Client: The target is a bacterial response regulatory domain-containing protein.

Target sequence: MNTILILDDEYVVRQSFADYFEDSLWRVVQAETAEQALDLLETEQPEVAIVDIRLPGIDGDEFIREAISRKKQLAFVICSGSPSYGVPSDLQQQMKVSEHFFRKPVTNFQELEQDALRIMKKSA

Starting minibinder sequence: MKSIEEKLKEKAKEKAKRYIEELKKRGIEVDYELYYKKRKDRDIYQAALILPNGEKYNAQQLLALQ

Folding the sequences together gives this model.
């Protein structure tokens, strides 16, 4: 069973992802803040995270950098509501960070799931 | 005694009601309609969220309409 972490501070967005992945037979772990997500990495050991970039407190970019710094076996797919967002070059160089990112509102959850599966296998 | 189908429908209704409550806090009024689909050989009931004009959206799209 694949385990996915969903990091997004907006309930409607976070739960929409959770509903999709639960229906796809993933174990879903939810976090509202990067700080909460970092704590959950220690206990839940997700294989991939969907990361919202704009978060209260620590941003999603910083969450990814911290998780990599801690040497977690975790891959990342970035989700952003910002029309001008581009993946920072340091994250683009990370093998565990997907080069594809998804703009909110996400409508093609199957494409998102396929990318999550791809990046998990690349980093395994 | 509730059937497996009825339990699946009740779960989908509970999820829909929670979406409706959260969207209402944001000034978005929607109703729901259950639909069936088969996914990875599983029977799934989901809710479509419906605006008063009859248009259907997913929850993220509804949030973005503001």
């Amino acid at each position: 069973m694949n385990t996915i972490l969903i990091l997004d501070d907006e309930y409607v967005v976070r739960q929409s992802f959770a509903d999709y992945f639960e229906d796809s037979l993933w174990r879903v772990v939810q976090a509202e803040t990067a700080e909460q997500a970092l704590d959950l990495l220690e206990t839940e050991q997700p294989e991939v995270a969907i990361v919202d970039i704009r978060l209260p407190g620590i941003d999603g970019d910083e969450f990814i950098r911290e998780a990599i710094s801690r040497k977690k076996q975790l891959a990342f797919v970035i989700c952003s509501g910002s029309p001008s967002y581009g993946v920072p070059s340091d994250l683009q160089q990370q093998m565990k960070v997907s080069e594809h990112f998804f703009r909110k509102p996400v409508t093609n959850f199957q494409e998102l799931e396929q990318d999550a599966l791809r990046i998990m296998k690349k980093s395994a | 005694m509730k059937s497996i189908e009825e339990k699946l429908k009740e779960k989908a209704k509970e999820k829909a009601k929670r979406y409706i409550e959260e969207l209402k806090k944001r000034g978005i009024e929607v109703d729901y309609e259950l639909y069936y689909k088969k996914r990875k050989d599983r029977d799934i009931y989901q809710a479509a969220l419906i605006l008063p004009n009859g248009e259907k959206y997913n929850a993220q799209q509804l949030l973005a309409l503001q």

Consultant: All structures and effects on binding here are computed predictions, untested by experiment.

Client: What does p.Arg42Trp, in the binder's second strand, do?

Consultant: Predicted affinity is essentially unchanged, so the starting design stays. Tryptophan keeps arginine's contact with target Leu25 but loses its hydrogen bond to the backbone of target Asp23, which suggests that bond is dispensable.

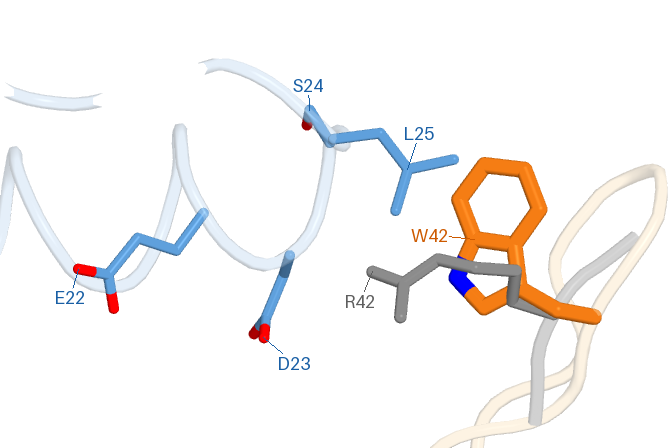
Binder p.Arg42Trp is shown with the old side chain gray, the new one orange, and target residues including Asp23 and Leu25 blue. In every panel, a dashed line is a polar contact in that particular model; the description keeps to bonds found in a majority of the models.

Client: What about p.Glu22Met in the first helix, with p.Arg42Asn, p.Ile44Asn and p.Gln46Tyr in the second strand?

Consultant: This mutant is expected to reduce affinity sharply. Binder Glu22 originally lies against target Tyr11, and the three strand residues all touch target Asp23. The mutant cannot be placed reliably on the target, and no single substitution can be blamed.

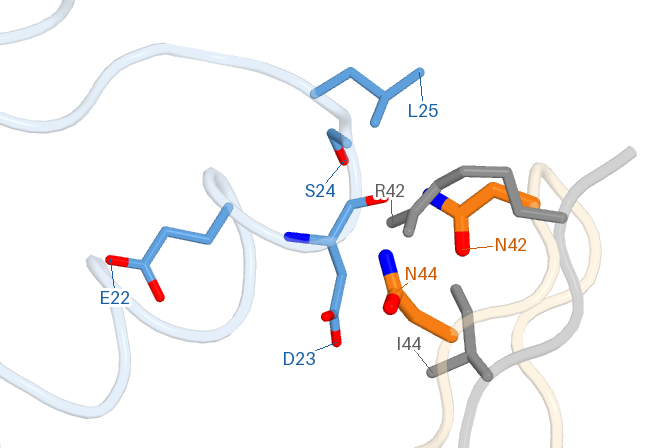
Binder p.Arg42Asn and p.Ile44Asn are overlaid on the earlier pose near target Asp23 and Leu25.

Client: And p.Gln60Phe, in the second helix?

Consultant: A large drop in affinity is predicted, with no dependable binding arrangement. Binder Gln60 nestles against target Val13, Pro105 and Val106, hydrogen bonding to the target's Ser16 and Val106 backbone. Phenylalanine can make neither bond and may be too bulky.

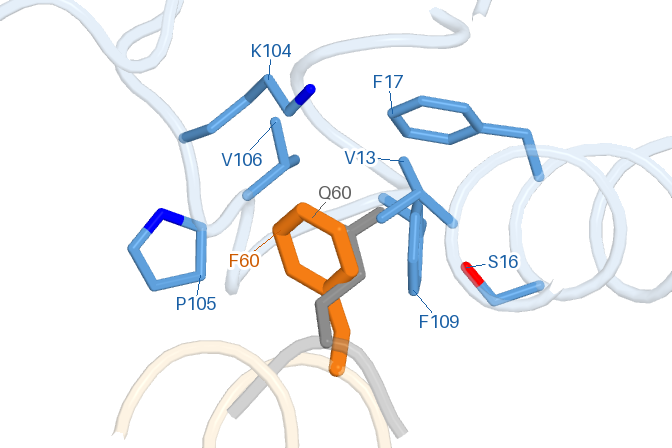
Binder p.Gln60Phe appears among target Val13, Ser16, Pro105 and Val106.

Client: How does p.Leu23Gly, in the first helix, fare?

Consultant: It is expected to reduce affinity. Leucine rests against target Val12, whereas glycine makes no lasting contact, and neighboring helix contacts rearrange. Lost hydrophobic cover and a more flexible helix are both plausible causes.

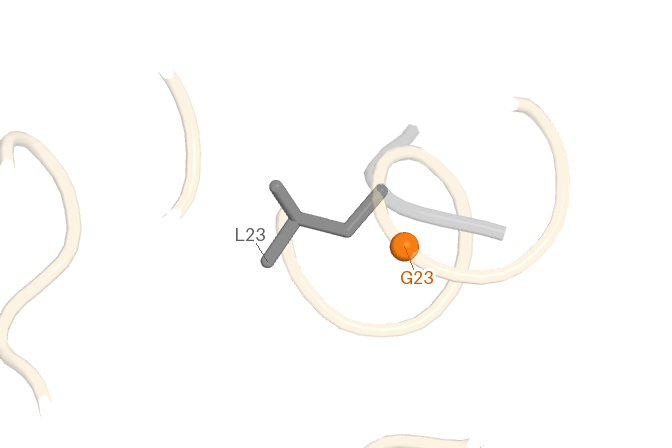
Binder p.Leu23Gly is shown with the old binder overlaid on the new pose and no target residue close enough to draw.

Client: What happens with p.Gln60Tyr?

Consultant: Modeled affinity falls steeply, and the binder's placement becomes uncertain. Despite its hydroxyl, tyrosine probably cannot reproduce the glutamine amide's hydrogen bonds to target Ser16 and Val106 in the same space.

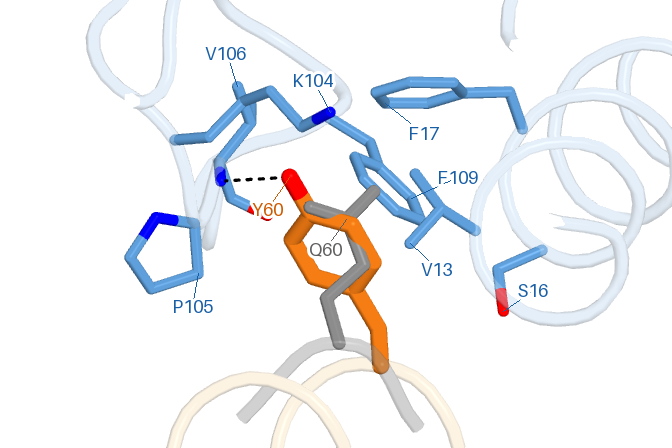
Binder p.Gln60Tyr is drawn with target Val13, Ser16, Pro105 and Val106.

Client: Suppose p.Lys15Pro, p.Glu22Pro and p.Arg26Lys in the first helix accompany p.Arg42Lys?

Consultant: That is expected to reduce affinity greatly, and no trustworthy complex emerges. Binder Lys15 and Arg26 originally form salt bridges with target Asp19 and Glu10, respectively. Two prolines could disrupt their helix, although the four effects cannot be separated.

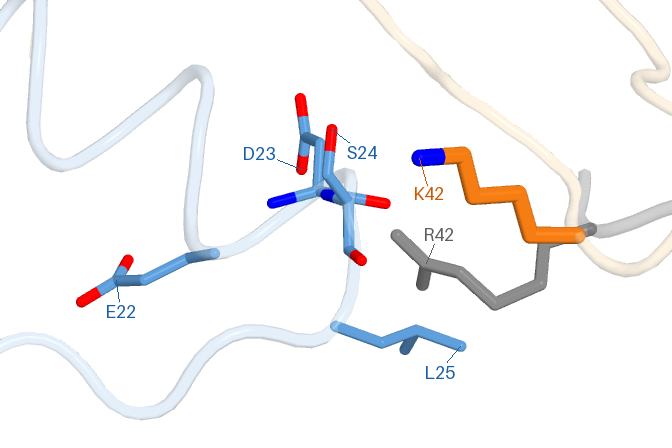
Binder p.Arg42Lys is overlaid on the earlier pose beside target Asp23 and Leu25.

Client: What about p.Arg39Ala, in the first strand?

Consultant: Affinity is expected to stay about level, so the substitution is not kept. Arginine hydrogen bonds to target Tyr20 and Ser24 and pairs with target Glu113. Alanine gives all this up, implying that these contacts add little overall.

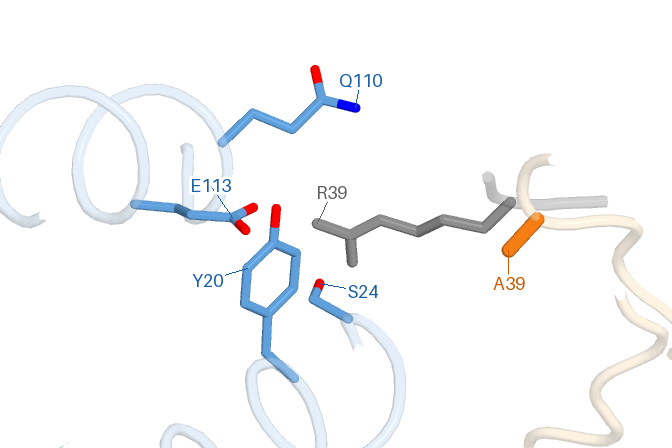
Binder p.Arg39Ala appears with target Tyr20, Ser24, Gln110 and Glu113.

Client: And p.Tyr19Phe, in the first helix?

Consultant: This is expected to enhance affinity, and the mutant becomes the best design so far. The ring stays against target Val12 and Gln15 and now rests on target Ser16, while tyrosine's hydrogen bonds to the target's backbone and Asp19 disappear. The patch may prefer a nonpolar ring, since burying a hydroxyl means stripping away water. Binder Lys15 also loses its salt bridge to target Asp19, and binder Gln46 its hydrogen bond to target Asp23.

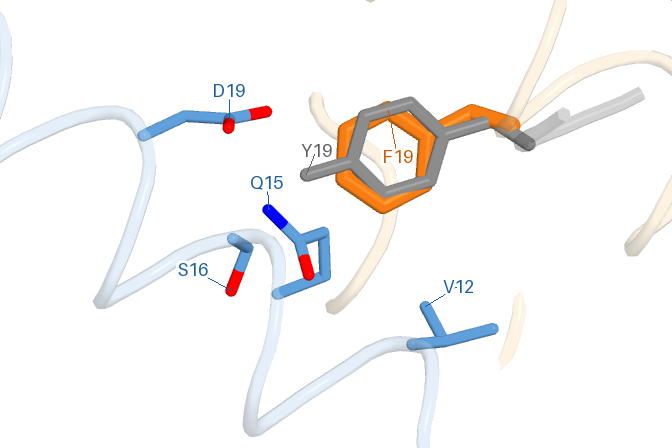
Binder p.Tyr19Phe is shown with target Val12, Gln15, Ser16 and Asp19.

Client: On that design, what do p.Lys37Leu and p.Arg42Lys in the strands do alongside p.Gln60Ser and p.Ala64Met in the second helix?

Consultant: They are expected to reduce affinity markedly, leaving the binding geometry unresolved. Serine may be too short to replace binder Gln60, and methionine may crowd target Pro105, which alanine touches. This mutant isolates neither explanation.

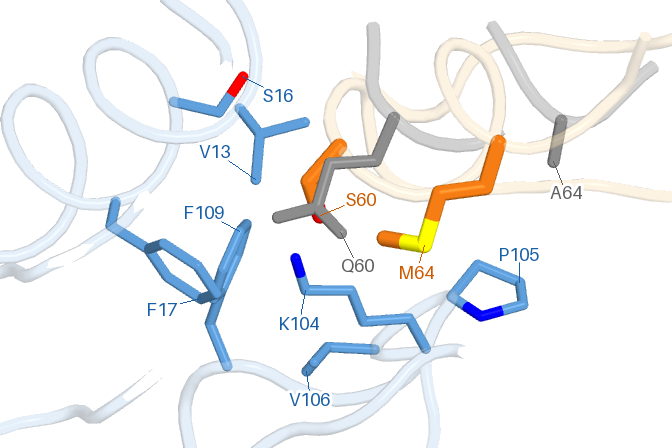
Binder p.Gln60Ser and p.Ala64Met appear near target Val13, Ser16, Pro105 and Val106.

Client: How about p.Glu22Arg, p.Arg42Glu, p.Ile44Leu and p.Ala64Val?

Consultant: Much weaker binding is predicted, without a reliable view of the new contacts. The original residues touch target Tyr11, Asp23, Leu25 and Pro105. Reversing the charge at binder position 42 might repel target Asp23, but any of the substitutions could contribute.

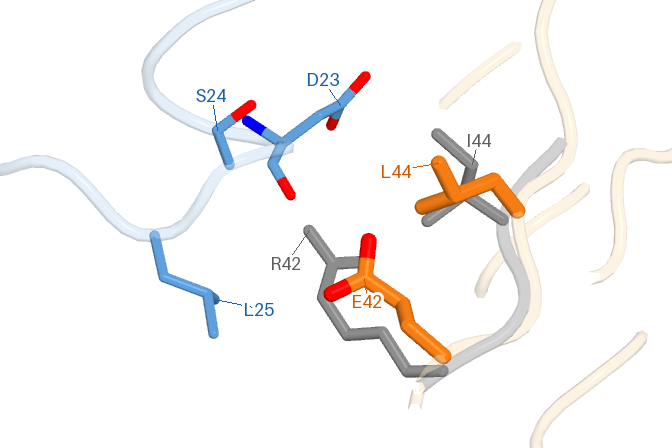
Binder p.Arg42Glu and p.Ile44Leu are overlaid on the earlier pose by target Asp23, Ser24 and Leu25.

Client: What of p.Ile4Pro in the first helix, p.Tyr36Pro in the first strand, p.Lys40Ala in a loop and p.Gln61Glu in the second helix?

Consultant: Together they are expected to enhance affinity, and all four join Phe19 in the best design so far. Binder positions 4 and 36 make no persistent target contact before or after. Binder Ala40 trades lysine's salt bridge with target Glu113 for a light brush against target Ser24 and Leu25. Binder Glu61 keeps glutamine's contacts with target Pro105 and Thr107, and binder Arg39 gains one with target Asp23. These shifts do not clearly explain the gain or single out a substitution.

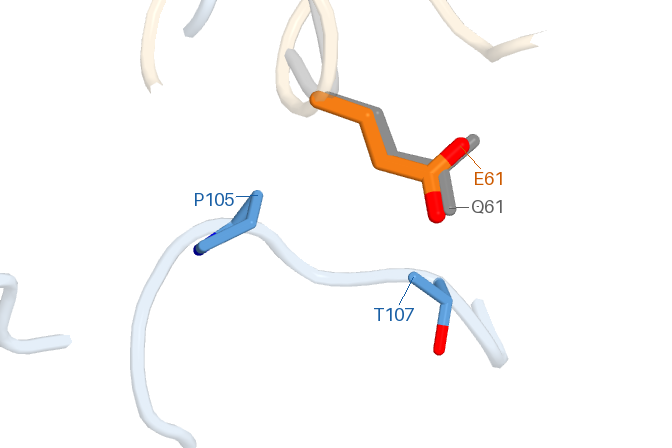
Binder p.Gln61Glu is drawn beside target Pro105 and Thr107.

Client: What does p.Leu63Phe, in the second helix, do?

Consultant: It is expected to reduce affinity substantially. Phenylalanine retains leucine's contacts with target Glu10 and Val12 and adds target Val13, but binder Asn58 loses its hydrogen bond to the target's Val106 backbone. The larger ring may nudge the binder out of position.

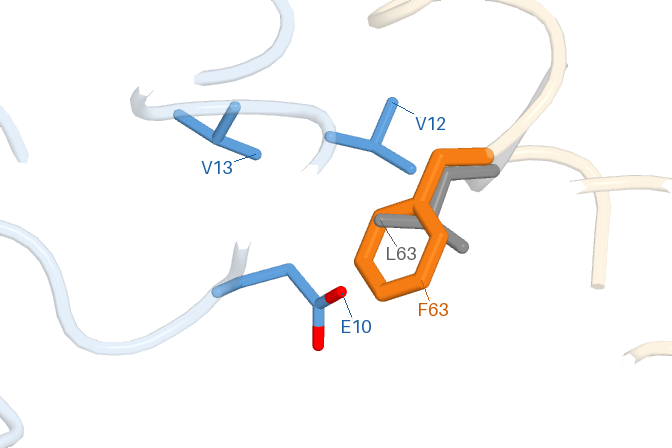
Binder p.Leu63Phe appears with target Glu10, Val12 and Val13.

Client: And p.Gln46Glu, in the second strand?

Consultant: The substitution is expected to enhance affinity and is carried into the best design so far. Glutamine has no stable target contact at this stage, and glutamate sits near the similarly negative target Asp23. That would ordinarily be unfavorable, so the contacts do not explain the result.

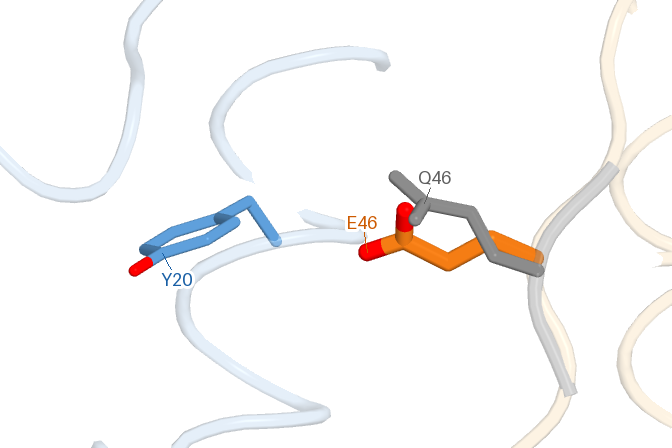
Binder p.Gln46Glu is shown with target Tyr20.

Client: What about p.Arg18Lys in the first helix, with p.Arg39Lys, p.Glu46Asp and p.Gln60Phe?

Consultant: Predicted affinity drops heavily, and no convincing complex forms. Three substitutions preserve charge, including the one at binder Arg18, which pairs with target Asp19. Replacing binder Gln60 could suffice, given its earlier effect alone, though the others may contribute.

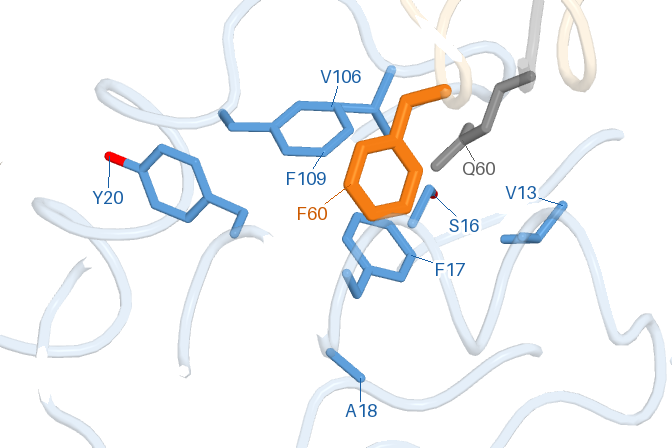
Binder p.Gln60Phe is overlaid on the earlier pose among target Val13, Ser16, Phe17 and Val106.

Client: How does p.Lys11Gln in the first helix fare with p.Ala40Pro, p.Arg42Phe and p.Glu61Asp?

Consultant: This mutant is expected to reduce affinity severely. Beforehand, binder Ala40 and Arg42 cover target Asp23 to Leu25, and binder Glu61 meets target Pro105 and Thr107. Either patch might be disturbed, but the mutant's placement is too uncertain to tell.

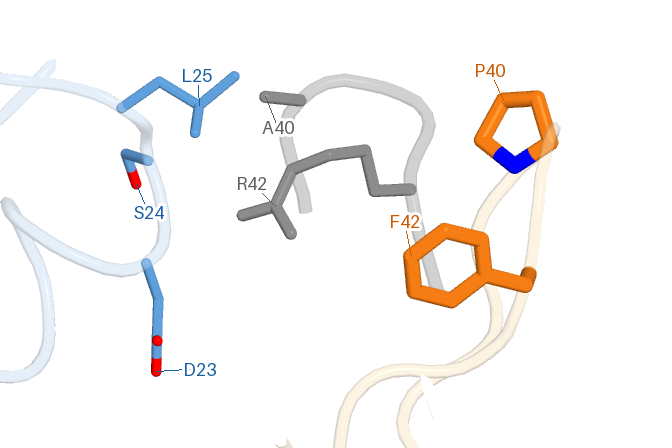
Binder p.Arg42Phe and p.Ala40Pro are overlaid on the earlier pose near target Asp23, Ser24 and Leu25.

Client: And p.Leu8Ala, in the first helix?

Consultant: No appreciable change in affinity is predicted, and leucine stays. Neither side chain holds a contact with the target, which fits a neutral result.

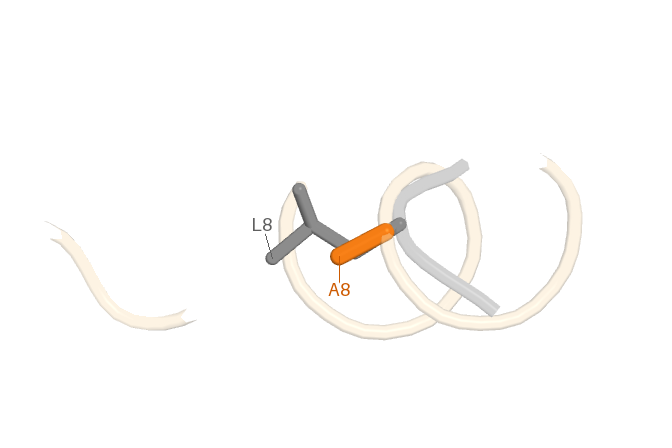
Binder p.Leu8Ala is shown with no target residue near enough to draw.

Client: What does p.Leu63Phe do now that the binder carries Glu46?

Consultant: Again, it is expected to reduce affinity greatly. Both side chains touch target Glu10 and Val12, but binder Gln60 no longer packs against target Val106, and binder Glu22 approaches the like-charged target Glu10. In both backgrounds a contact with target Val106 suffers, suggesting that the ring disturbs the surrounding fit.

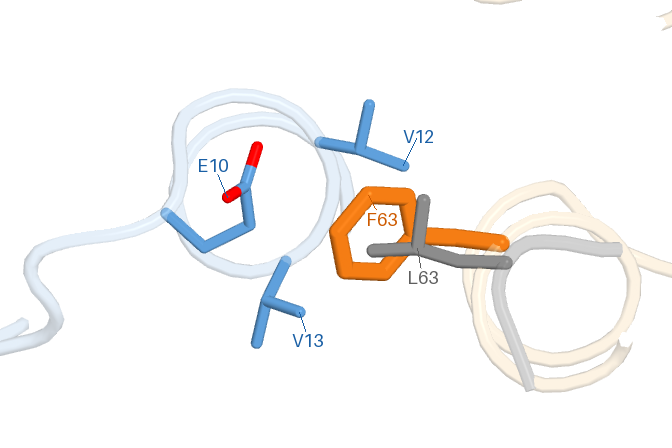
Binder p.Leu63Phe is drawn beside target Glu10, Val12 and Val13.

Client: What about p.Lys7Gln, in the first helix?

Consultant: Modeled affinity holds roughly steady, so the best design so far stands. Neither residue engages the target consistently, and this charge seems to matter little.

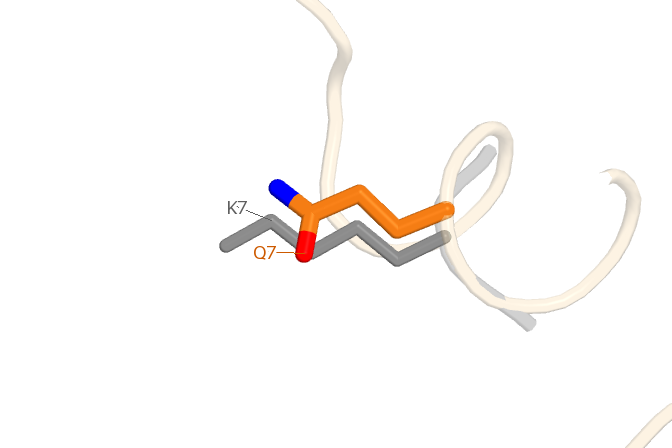
Binder p.Lys7Gln appears with no target residue within drawing range.

Client: And p.Glu61Pro, in the second helix?

Consultant: Proline is expected to reduce affinity sharply. It keeps the contact with target Pro105 but loses target Thr107, and binder Asn58 no longer bonds to the target's Val106 backbone. Its rigid ring and missing amide hydrogen may distort this part of the helix.

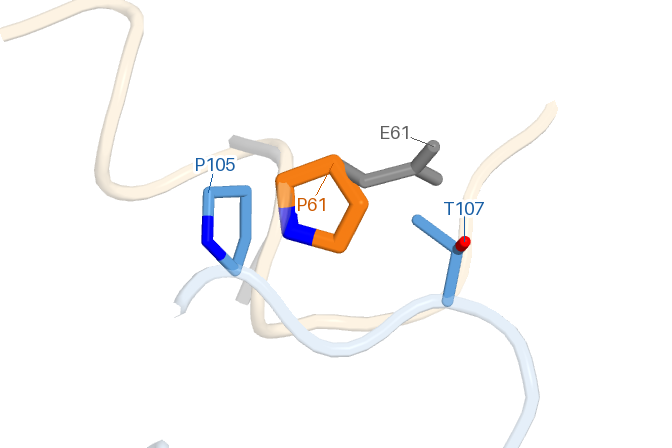
Binder p.Glu61Pro is shown with target Pro105 and Thr107.

Client: Which design comes out best overall?

Consultant: The one carrying p.Ile4Pro, p.Tyr19Phe, p.Tyr36Pro, p.Lys40Ala, p.Gln46Glu and p.Gln61Glu. It is expected to enhance affinity greatly over the start, and its interface is modeled with confidence.

Final sequence: MKSPEEKLKEKAKEKAKRFIEELKKRGIEVDYELYPKKRADRDIYEAALILPNGEKYNAQELLALQ

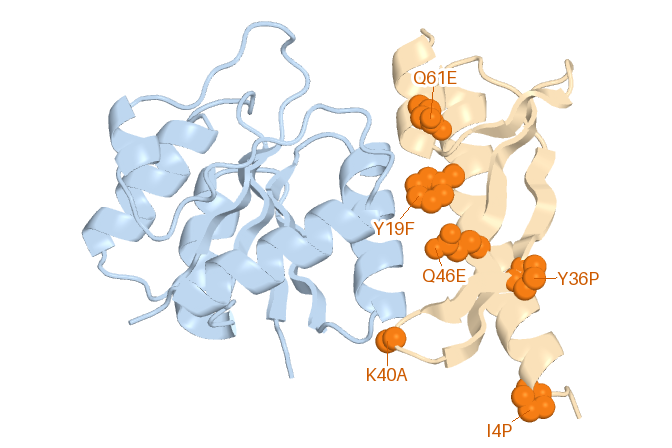
The whole final complex shows the target in pale blue, the binder in pale orange, and side chains differing from the start as orange spheres.

Client: So what does this target want from a binder?

Consultant: The predictions favor glutamine at binder position 60, bonding to the target's Ser16 and Val106 backbone, with binder Asn58 holding that backbone too. Around target Val12 they favor well-fitted nonpolar binder side chains: phenylalanine over tyrosine at 19, leucine over phenylalanine at 63 and, in the starting design, leucine over glycine at 23.

They also favor binder Glu46, for unclear reasons, while binder Pro4, Pro36, Ala40 and Glu61 are supported only as a group. Binder Lys15, Arg18 and Arg26 pair with target Asp23, Asp19 and Glu10, respectively, though none is varied alone. Binder positions 7, 8, 39 and 42 each tolerate the one substitution tried singly. The predictions argue against aromatic rings at 60, phenylalanine's bulk at 63, and proline in the helical stretches that touch the target.